How does a small helical protein grip a surface that offers little for charges to pair with? The site on the Cervidpoxvirus apoptosis regulator DPV022 is mostly helical and rich in nonpolar side chains, with some polar ones among them. The binder is a 94-residue minibinder.

Target sequence: MEAAIEFDEIVKKLLNIYINDICTMGEKRLLNNYEKSILDRIYKSCEYIKKNYELDFNSMYNQININDITTSDIKSKIIESLLIDSRPSVKLATLSFISLIAEKWGEKNRTKIMEILSNEIVEKISNNGKDFIDFIDRDDDDIVDDYVLITNYLKITIFGAILGITAYYICKYLLKSIF

Starting binder: SIEDKIIAKIEKVQEILAQLLEIVKAGVVDEFIKYYLEKFYEASEEAQAYIDKALASDDDDDKEYYYEKAADYLQQALGYLKIILAYIAIKSSN

This is the structural model for those sequences.
């Protein structure tokens, strides 16, 4: 149990470093060789997924952007919905998508990006941290070959969430605004 | 694929909603538009429920069934939005 908790804490630490580095000059941290190896795997895996599924990832981002989805709704209705599925593949894909948002928004939106990668989201990804670490330690070709189905899960979840958000706003404000 | 059909229908819904938002924000909503927006919301809720069921399913046959149901409700939701568009077009031509 304490060894499993140690892996969860490692993942928590490294997720915060990774996302901060994506949209800023990264802060320097004293990481041991094991932690450096895992962080490098996170960087490489997320970049590989974003490149190999670039069209799908840009399509999902575009739906957020075009519909002016708020930071709060991205966190609570998109990212949290994705992470109902606890598989390491889904966690890595979700992290890759957050990484894409961070790249698109850039450094001036760092506060909003860190709001998305909140303590709640970090806890969900870091749960069973050993399984996550073992999964990303796989060869890149093995990871990518499985991701057609995972990308479809992301697309359906994100598009479905956006439908719910926009339908709710239009109907809630209209039905309340008529007396 | 059925997933691609669902995504395409959602994209079409979003396209029509963007057109209707200008009318909605201007406060130009009568009882006809309100009724069909309520029907749209109900169908949208059903579609979302079946998407959630499909996503939670481990069985490929169950996932297919739930996605087919979701597609059916998305088609109904689209129908209600198209009724609103046609109504607005008729009012504008008079």
């Amino acid at each position: 149990m304490e060894a499993a908790i140690e892996f969860d804490e490692i993942v928590k630490k490294l997720l915060n470093i990774y996302i901060n580095d994506i949209c800023t000059m990264g802060e320097k941290r004293l990481l041991n060789n094991y932690e450096k190896s895992i962080l490098d795997r996170i960087y490489k895996s997320c970049e590989y997924i974003k490149k190999n599924y670039e069209l799908d990832f840009n399509s999902m981002y575009n739906q957020i952007n075009i519909n002016d989805i708020t930071t709060s709704d991205i966190k609570s209705k998109i990212i949290e919905s994705l992470l109902i599925d606890s598989r390491p593949s889904v966690k890595l894909a979700t992290l890759s998508f957050i990484s894409l948002i961070a790249e698109k928004w850039g450094e001036k939106n760092r506060t909003k990006i860190m709001e998305i990668l909140s303590n709640e989201i970090v806890e969900k990804i870091s749960n069973n941290g050993k399984d996550f670490i073992d999964f990303i330690d796989r060869d890149d070709d093995d990871i990518v070959d499985d991701y057609v189905l995972i990308t479809n899960y992301l697309k359906i979840t994100i598009f479905g969430a956006i439908l719910g958000i926009t339908a709710y706003y239009i109907c809630k404000y209209l039905l309340k605004s008529i007396f | 694929s059925i997933e691609d059909k669902i995504i395409a229908k959602i994209e079409k819904v979003q396209e029509i909603l963007a057109q209707l938002l200008e009318i909605v924000k201007a406060g130009v909503v009568d009882e006809f538009i309100k009724y069909y927006l309520e029907k749209f919301y109900e169908a949208s809720e059903e579609a979302q429920a079946y998407i959630d069921k499909a996503l939670a399913s481990d069985d490929d046959d169950d996932k297919e069934y739930y996605y087919e149901k979701a597609a059916d409700y998305l088609q109904q939701a689209l129908g209600y939005l198209k009724i609103i568009l046609a109504y607005i077009a008729i009012k504008s031509s008079n």

Every structure and binding effect described here is computed, not measured. Each candidate mutates the template, the best binder so far, and is compared with it.

Problem: What does Q48T do in the binder's second helix?

Solution: It is predicted to boost binding. Q48 only grazes target G160, L163 and G164, whereas T48 settles against L163, although binder V29 loses touch with target L174. Threonine's short, methyl-bearing side chain may suit this nonpolar patch. Q48T enters the template.

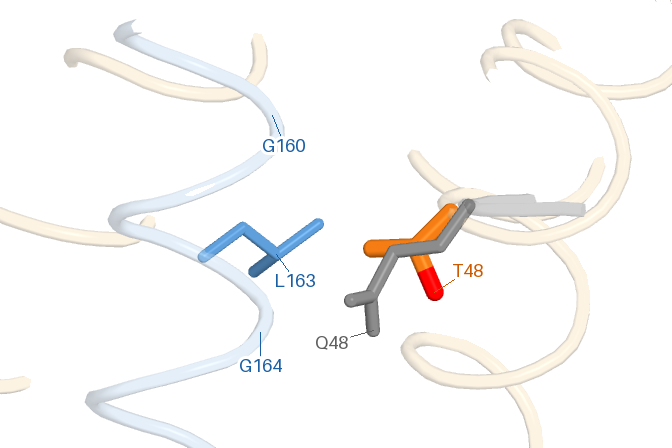
Q48T near target G160, L163 and G164, with the old side chain gray, the new one orange and target residues blue. In every panel, a dashed line is a polar contact in that particular model; the discussion ignores those that don't recur across predictions.

Problem: What follows from K34L with L37F, both in the second helix?

Solution: The candidate scores far below the template. K34 and L37 both rest on target L175, but the mutant cannot be placed reliably on the target. There are no new contacts to interpret, and neither mutation can be singled out.

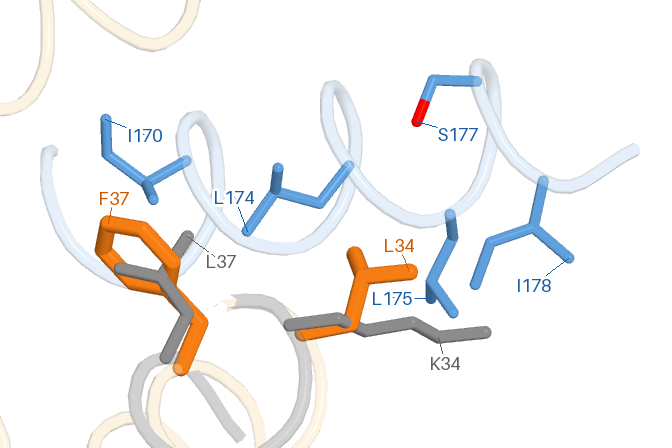
L37F and K34L beside target I170, L174, L175 and I178.

Problem: How do E3F and Q14H fare in the first helix?

Solution: Predicted binding is reduced. F3 touches target I156, as E3 does. H14 keeps glutamine's hydrogen bond to target T166, adds one to Q63 and meets I162. Binder I7 and L20 gain contacts, while Y67 leaves target I156. The contacts do not explain the decline, but an extra hydrogen bond evidently guarantees nothing.

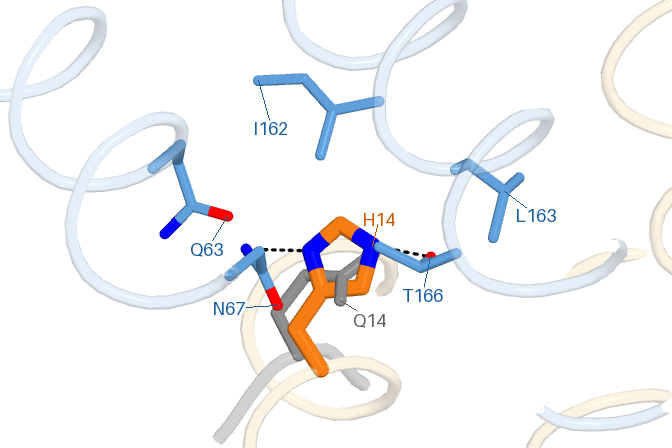
Q14H among target Q63, I162, L163 and T166.

Problem: What happens when E38Q removes a charge from the second helix?

Solution: Predicted binding is essentially unchanged, and the template stays. E38 lies against target L175, which Q38 merely brushes, while binder L55 gains contact with target I156. Leucine offers no partner for a charge, which may be why acid and amide perform alike.

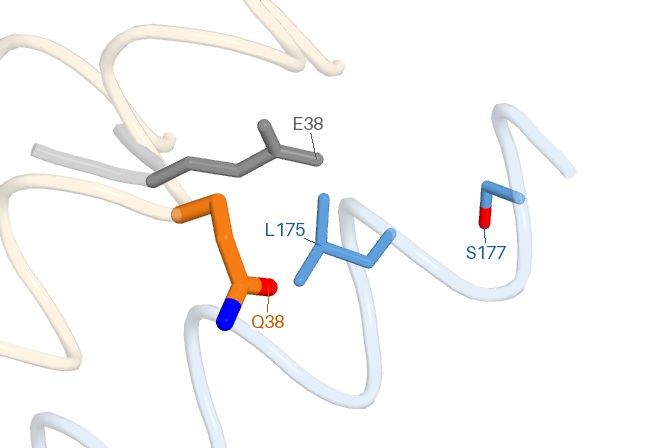
E38Q near target L175 and S177.

Problem: What is the effect of I51V, which trims one carbon from a second-helix side chain?

Solution: The predicted effect is strongly negative. I51 lightly touches target I156 and G160, V51 retains only the faint I156 contact, and binder I7 gains contact with that same residue. Such small changes hardly explain the loss. Isoleucine may fill space that supports the binder's own helices.

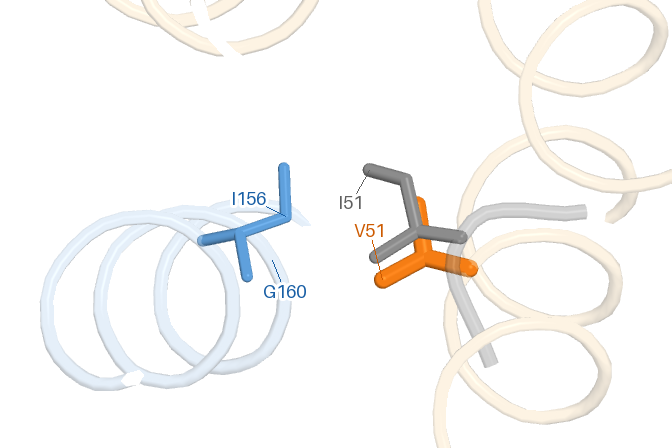
I51V near target I156 and G160.

Problem: How does K34R perform alongside Y67G in the third helix?

Solution: This pair is far inferior by the score. In the template, K34 meets target L175 and Y67 meets target I156; the mutant has no dependable binding arrangement. Glycine removes the aromatic ring and tends to destabilize helices, a plausible cause, though arginine may contribute.

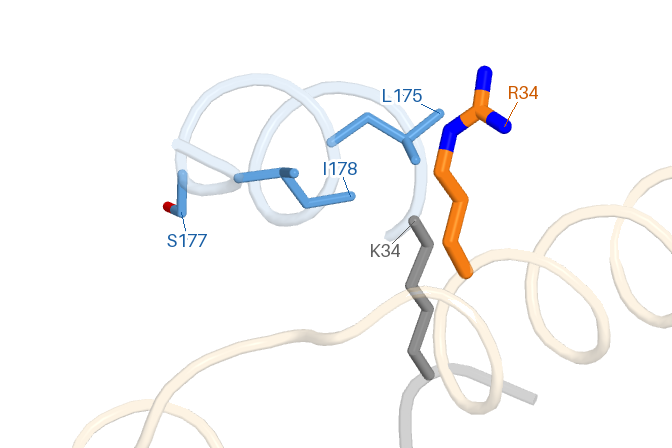
K34R beside target L175, S177 and I178.

Problem: What if K34R is paired with Q14Y?

Solution: The pair is predicted to diminish binding sharply. Y14 trades the hydrogen bond to target T166 for contacts with Q63, I162 and L163 and hydrogen bonds to the backbone of F159 and L163. R34 scarcely reaches target L175, and binder T48 loses target L163. The large ring may shift the helices, but both arginine candidates fare badly, so K34R is also suspect.

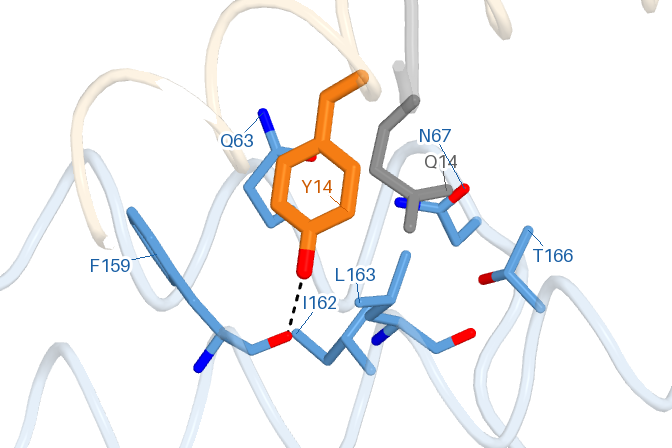
Q14Y among target Q63, F159, I162, L163 and T166.

Problem: What do I7L and L21N do along the first helix?

Solution: Predicted binding is greatly reduced. L7 keeps isoleucine's contacts with target K155 and F159 and adds I156, while binder K34 gains target I178. N21, however, finds no lasting partner where leucine meets target I170. Replacing that nonpolar contact with a polar amide is the likelier cause, though it is not tested alone.

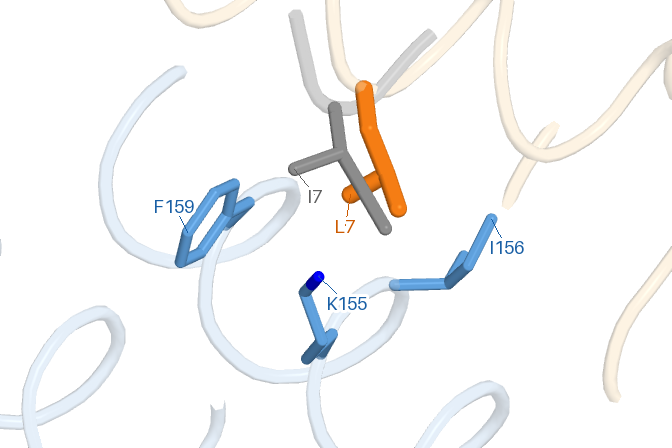
I7L against target K155, I156 and F159.

Problem: What comes of introducing charges with I10E and Y41K?

Solution: The candidate scores well below the template. E10 keeps target F159 and hydrogen-bonds to the G160 backbone, but loses isoleucine's contact with L163. In the second helix, tyrosine spans target A167, Y168 and C171, while K41 reaches only C171. Binder Q14 also leaves target T166, although E3 and I7 gain target N152. Both charges probably pay for shedding water on a nonpolar surface.

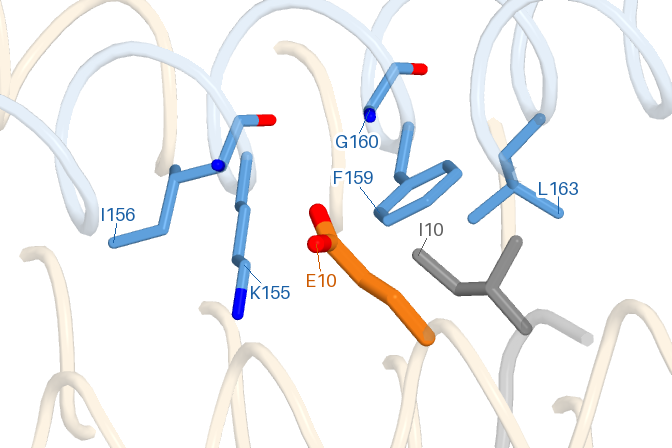
I10E near target I156, F159, G160 and L163.

Problem: How does L74M in the third helix affect the complex?

Solution: It is predicted to diminish binding greatly. M74 makes fuller contact with target L163 than leucine does, and binder I7 gains target I156. However, binder I6 loses that residue, and Q14 no longer nestles against target T166. The longer side chain may gain its contact by nudging the first helix out of position.

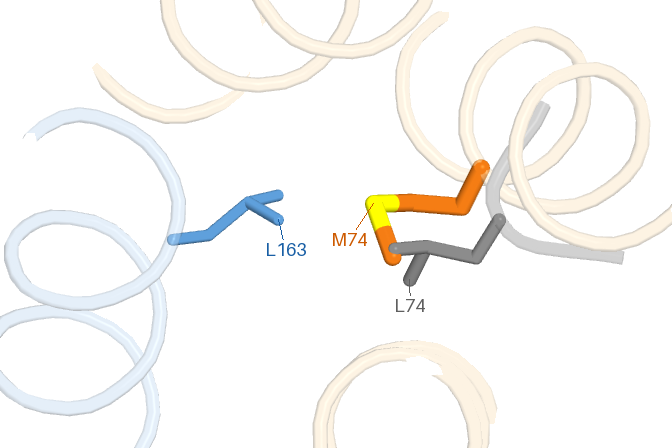
L74M beside target L163.

Problem: What results from L21Y with L55M?

Solution: The predicted effect is heavily negative. Y21 leaves target I170 for Y173 and L174. In the second helix, L55 touches target Y153 and T157, but M55 keeps only T157. Each mutation gives up a contact made by leucine, so either could be responsible.

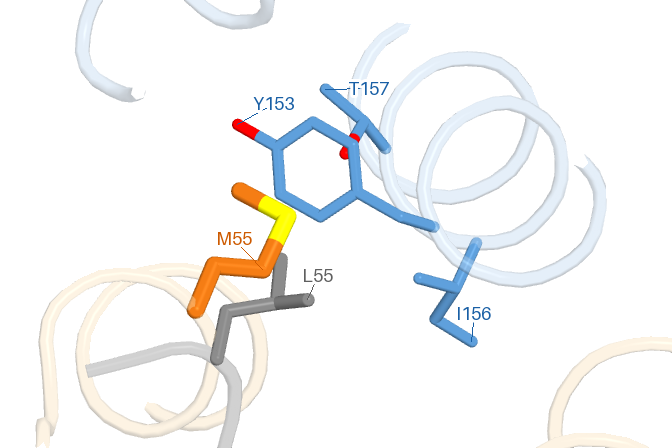
L55M near target Y153, I156 and T157.

Problem: How do the conservative mutations L21V and Y67F compare with the template?

Solution: They are inferior by the score. V21 still meets target I170, and F67 still meets target I156, so the contacts leave the drop unexplained. Valine's shorter reach, its weaker preference for helices or the missing tyrosine hydroxyl could each matter.

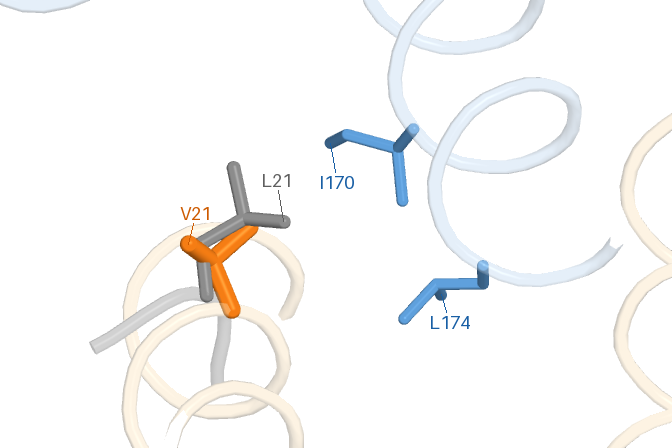
L21V near target I170 and L174.

Problem: What does V24F do near the end of the first helix?

Solution: It scores about level with the template and is not retained. Both valine and phenylalanine lean on target L174. There seems to be room for a ring here, but it finds no additional partner.

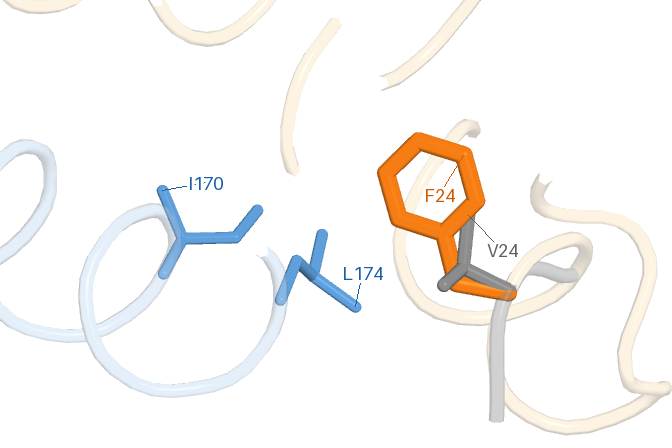
V24F near target I170 and L174.

Problem: What is the result of F40M with L55F in the second helix?

Solution: Predicted binding is severely reduced. F40 normally covers target A167, while L55 meets target Y153 and T157. The mutant yields no trustworthy complex. Losing a ring at one position or crowding one into the other could spoil the fit.

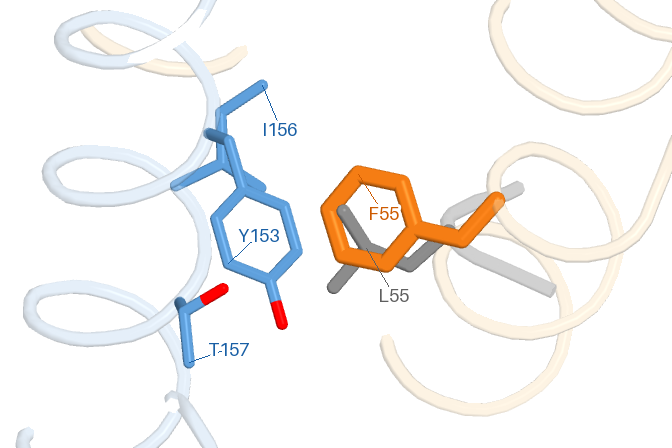
L55F beside target Y153, I156 and T157.

Problem: What happens with I7Q and the reversion T48Q?

Solution: This candidate scores far below the template. I7 lies against target K155 and F159, and T48 against target L163, but with both glutamines the binder's placement becomes uncertain. The starting binder already accommodates Q48, so suspicion falls mainly on making position 7 polar.

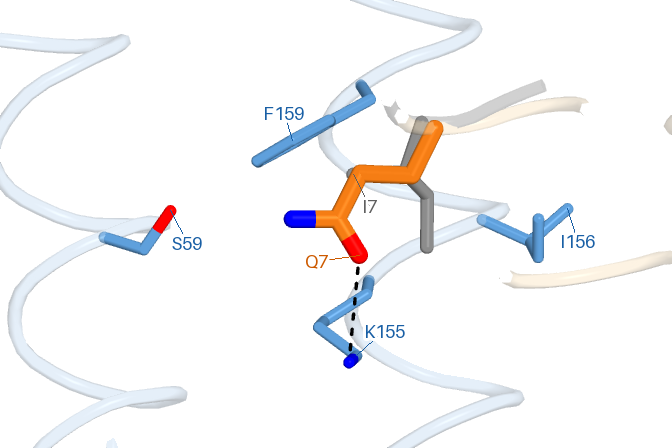
I7Q near target S59, K155, I156 and F159.

Problem: How does Q14L fare together with L37F?

Solution: The pair is superior by the score, and both mutations join the template. L14 gives up the hydrogen bond to target T166 and fits among Q63, F159, I162 and L163. F37 meets target I170 and L174 in place of L175. Binder E3 and I7 gain target N152, while I10 loses target L163.

These largely nonpolar surroundings may suit leucine better than glutamine, histidine or tyrosine, although no mutation at position 14 is tested alone. The earlier loss with L37F may stem from K34L or from that particular pairing.

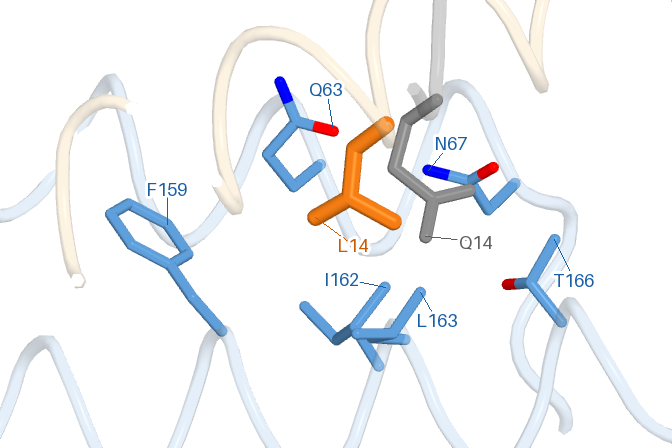
Q14L among target Q63, F159, I162, L163 and T166.

Problem: What do I10T and T48Q do to this template?

Solution: Predicted binding is improved, and both are kept. T10 preserves isoleucine's contact with target F159, while Q48 again only skims target G160, L163 and G164. Binder E11 gains a hydrogen bond to target S59, V24 reaches target L175 and F37 reaches target C171, though E3 sits less snugly against target N152.

The gains lie away from the mutations, suggesting that the binder settles slightly differently. Neither mutation can claim the credit, and threonine's earlier advantage at position 48 may depend on its neighbours.

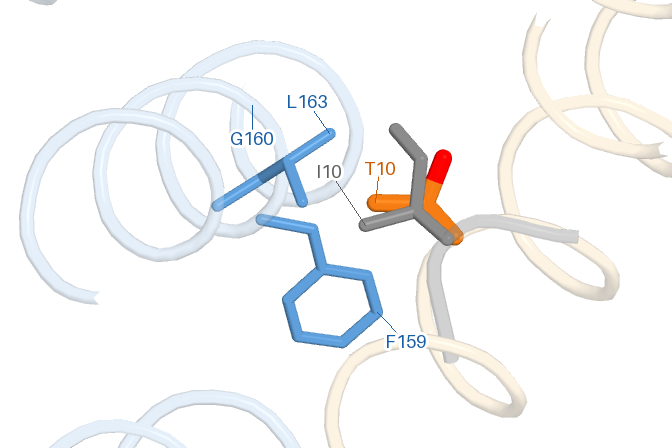
I10T near target F159, G160 and L163.

The best design carries I10T, Q14L and L37F, with position 48 back to glutamine. It scores far above the start, and its interface is predicted with confidence.

Final binder: SIEDKIIAKTEKVLEILAQLLEIVKAGVVDEFIKYYFEKFYEASEEAQAYIDKALASDDDDDKEYYYEKAADYLQQALGYLKIILAYIAIKSSN

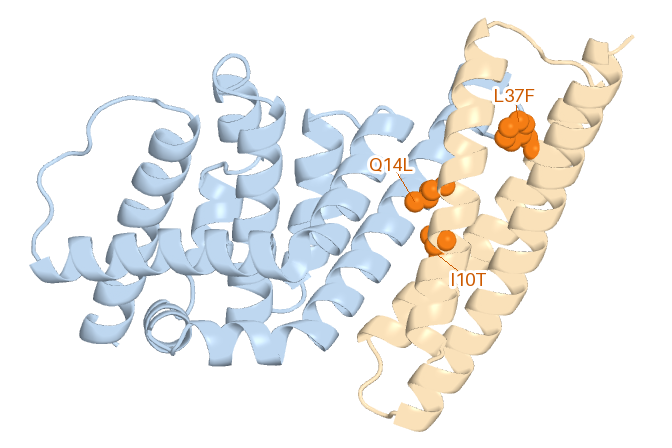
The final complex, with the target pale blue, the binder pale orange and side chains that differ from the start as orange spheres.

The predictions favor a continuous nonpolar face on the binder's first two helices. On the first, aliphatic I7 and L14 flank target F159, with small, uncharged T10 between them, while L17 and L21 cover target I170. On the second, aromatic F37, F40 and Y41 cover the target stretch from L163 to L175, and L55 meets target Y153 and I156. Binder K34 rests on target L175, and Y67 on target I156. Polar pairings lie along the rim: binder E3 with target N152, E11 with target S59, and K25 in a salt bridge with target D68, which also has the like-charged binder E22 nearby.

The predictions tolerate F24 and Q38 but disfavor I51V and L74M, even though those positions scarcely touch the target in the template. With less certainty, since the mutations come in pairs, they argue against polar amides at binder positions 7 and 21, charges at 10 and 41, rings at 14, glycine at 67, and replacing K34 or L55. Overall, they favor side chains that fit the nonpolar surface over those that simply add bulk or hydrogen bonds.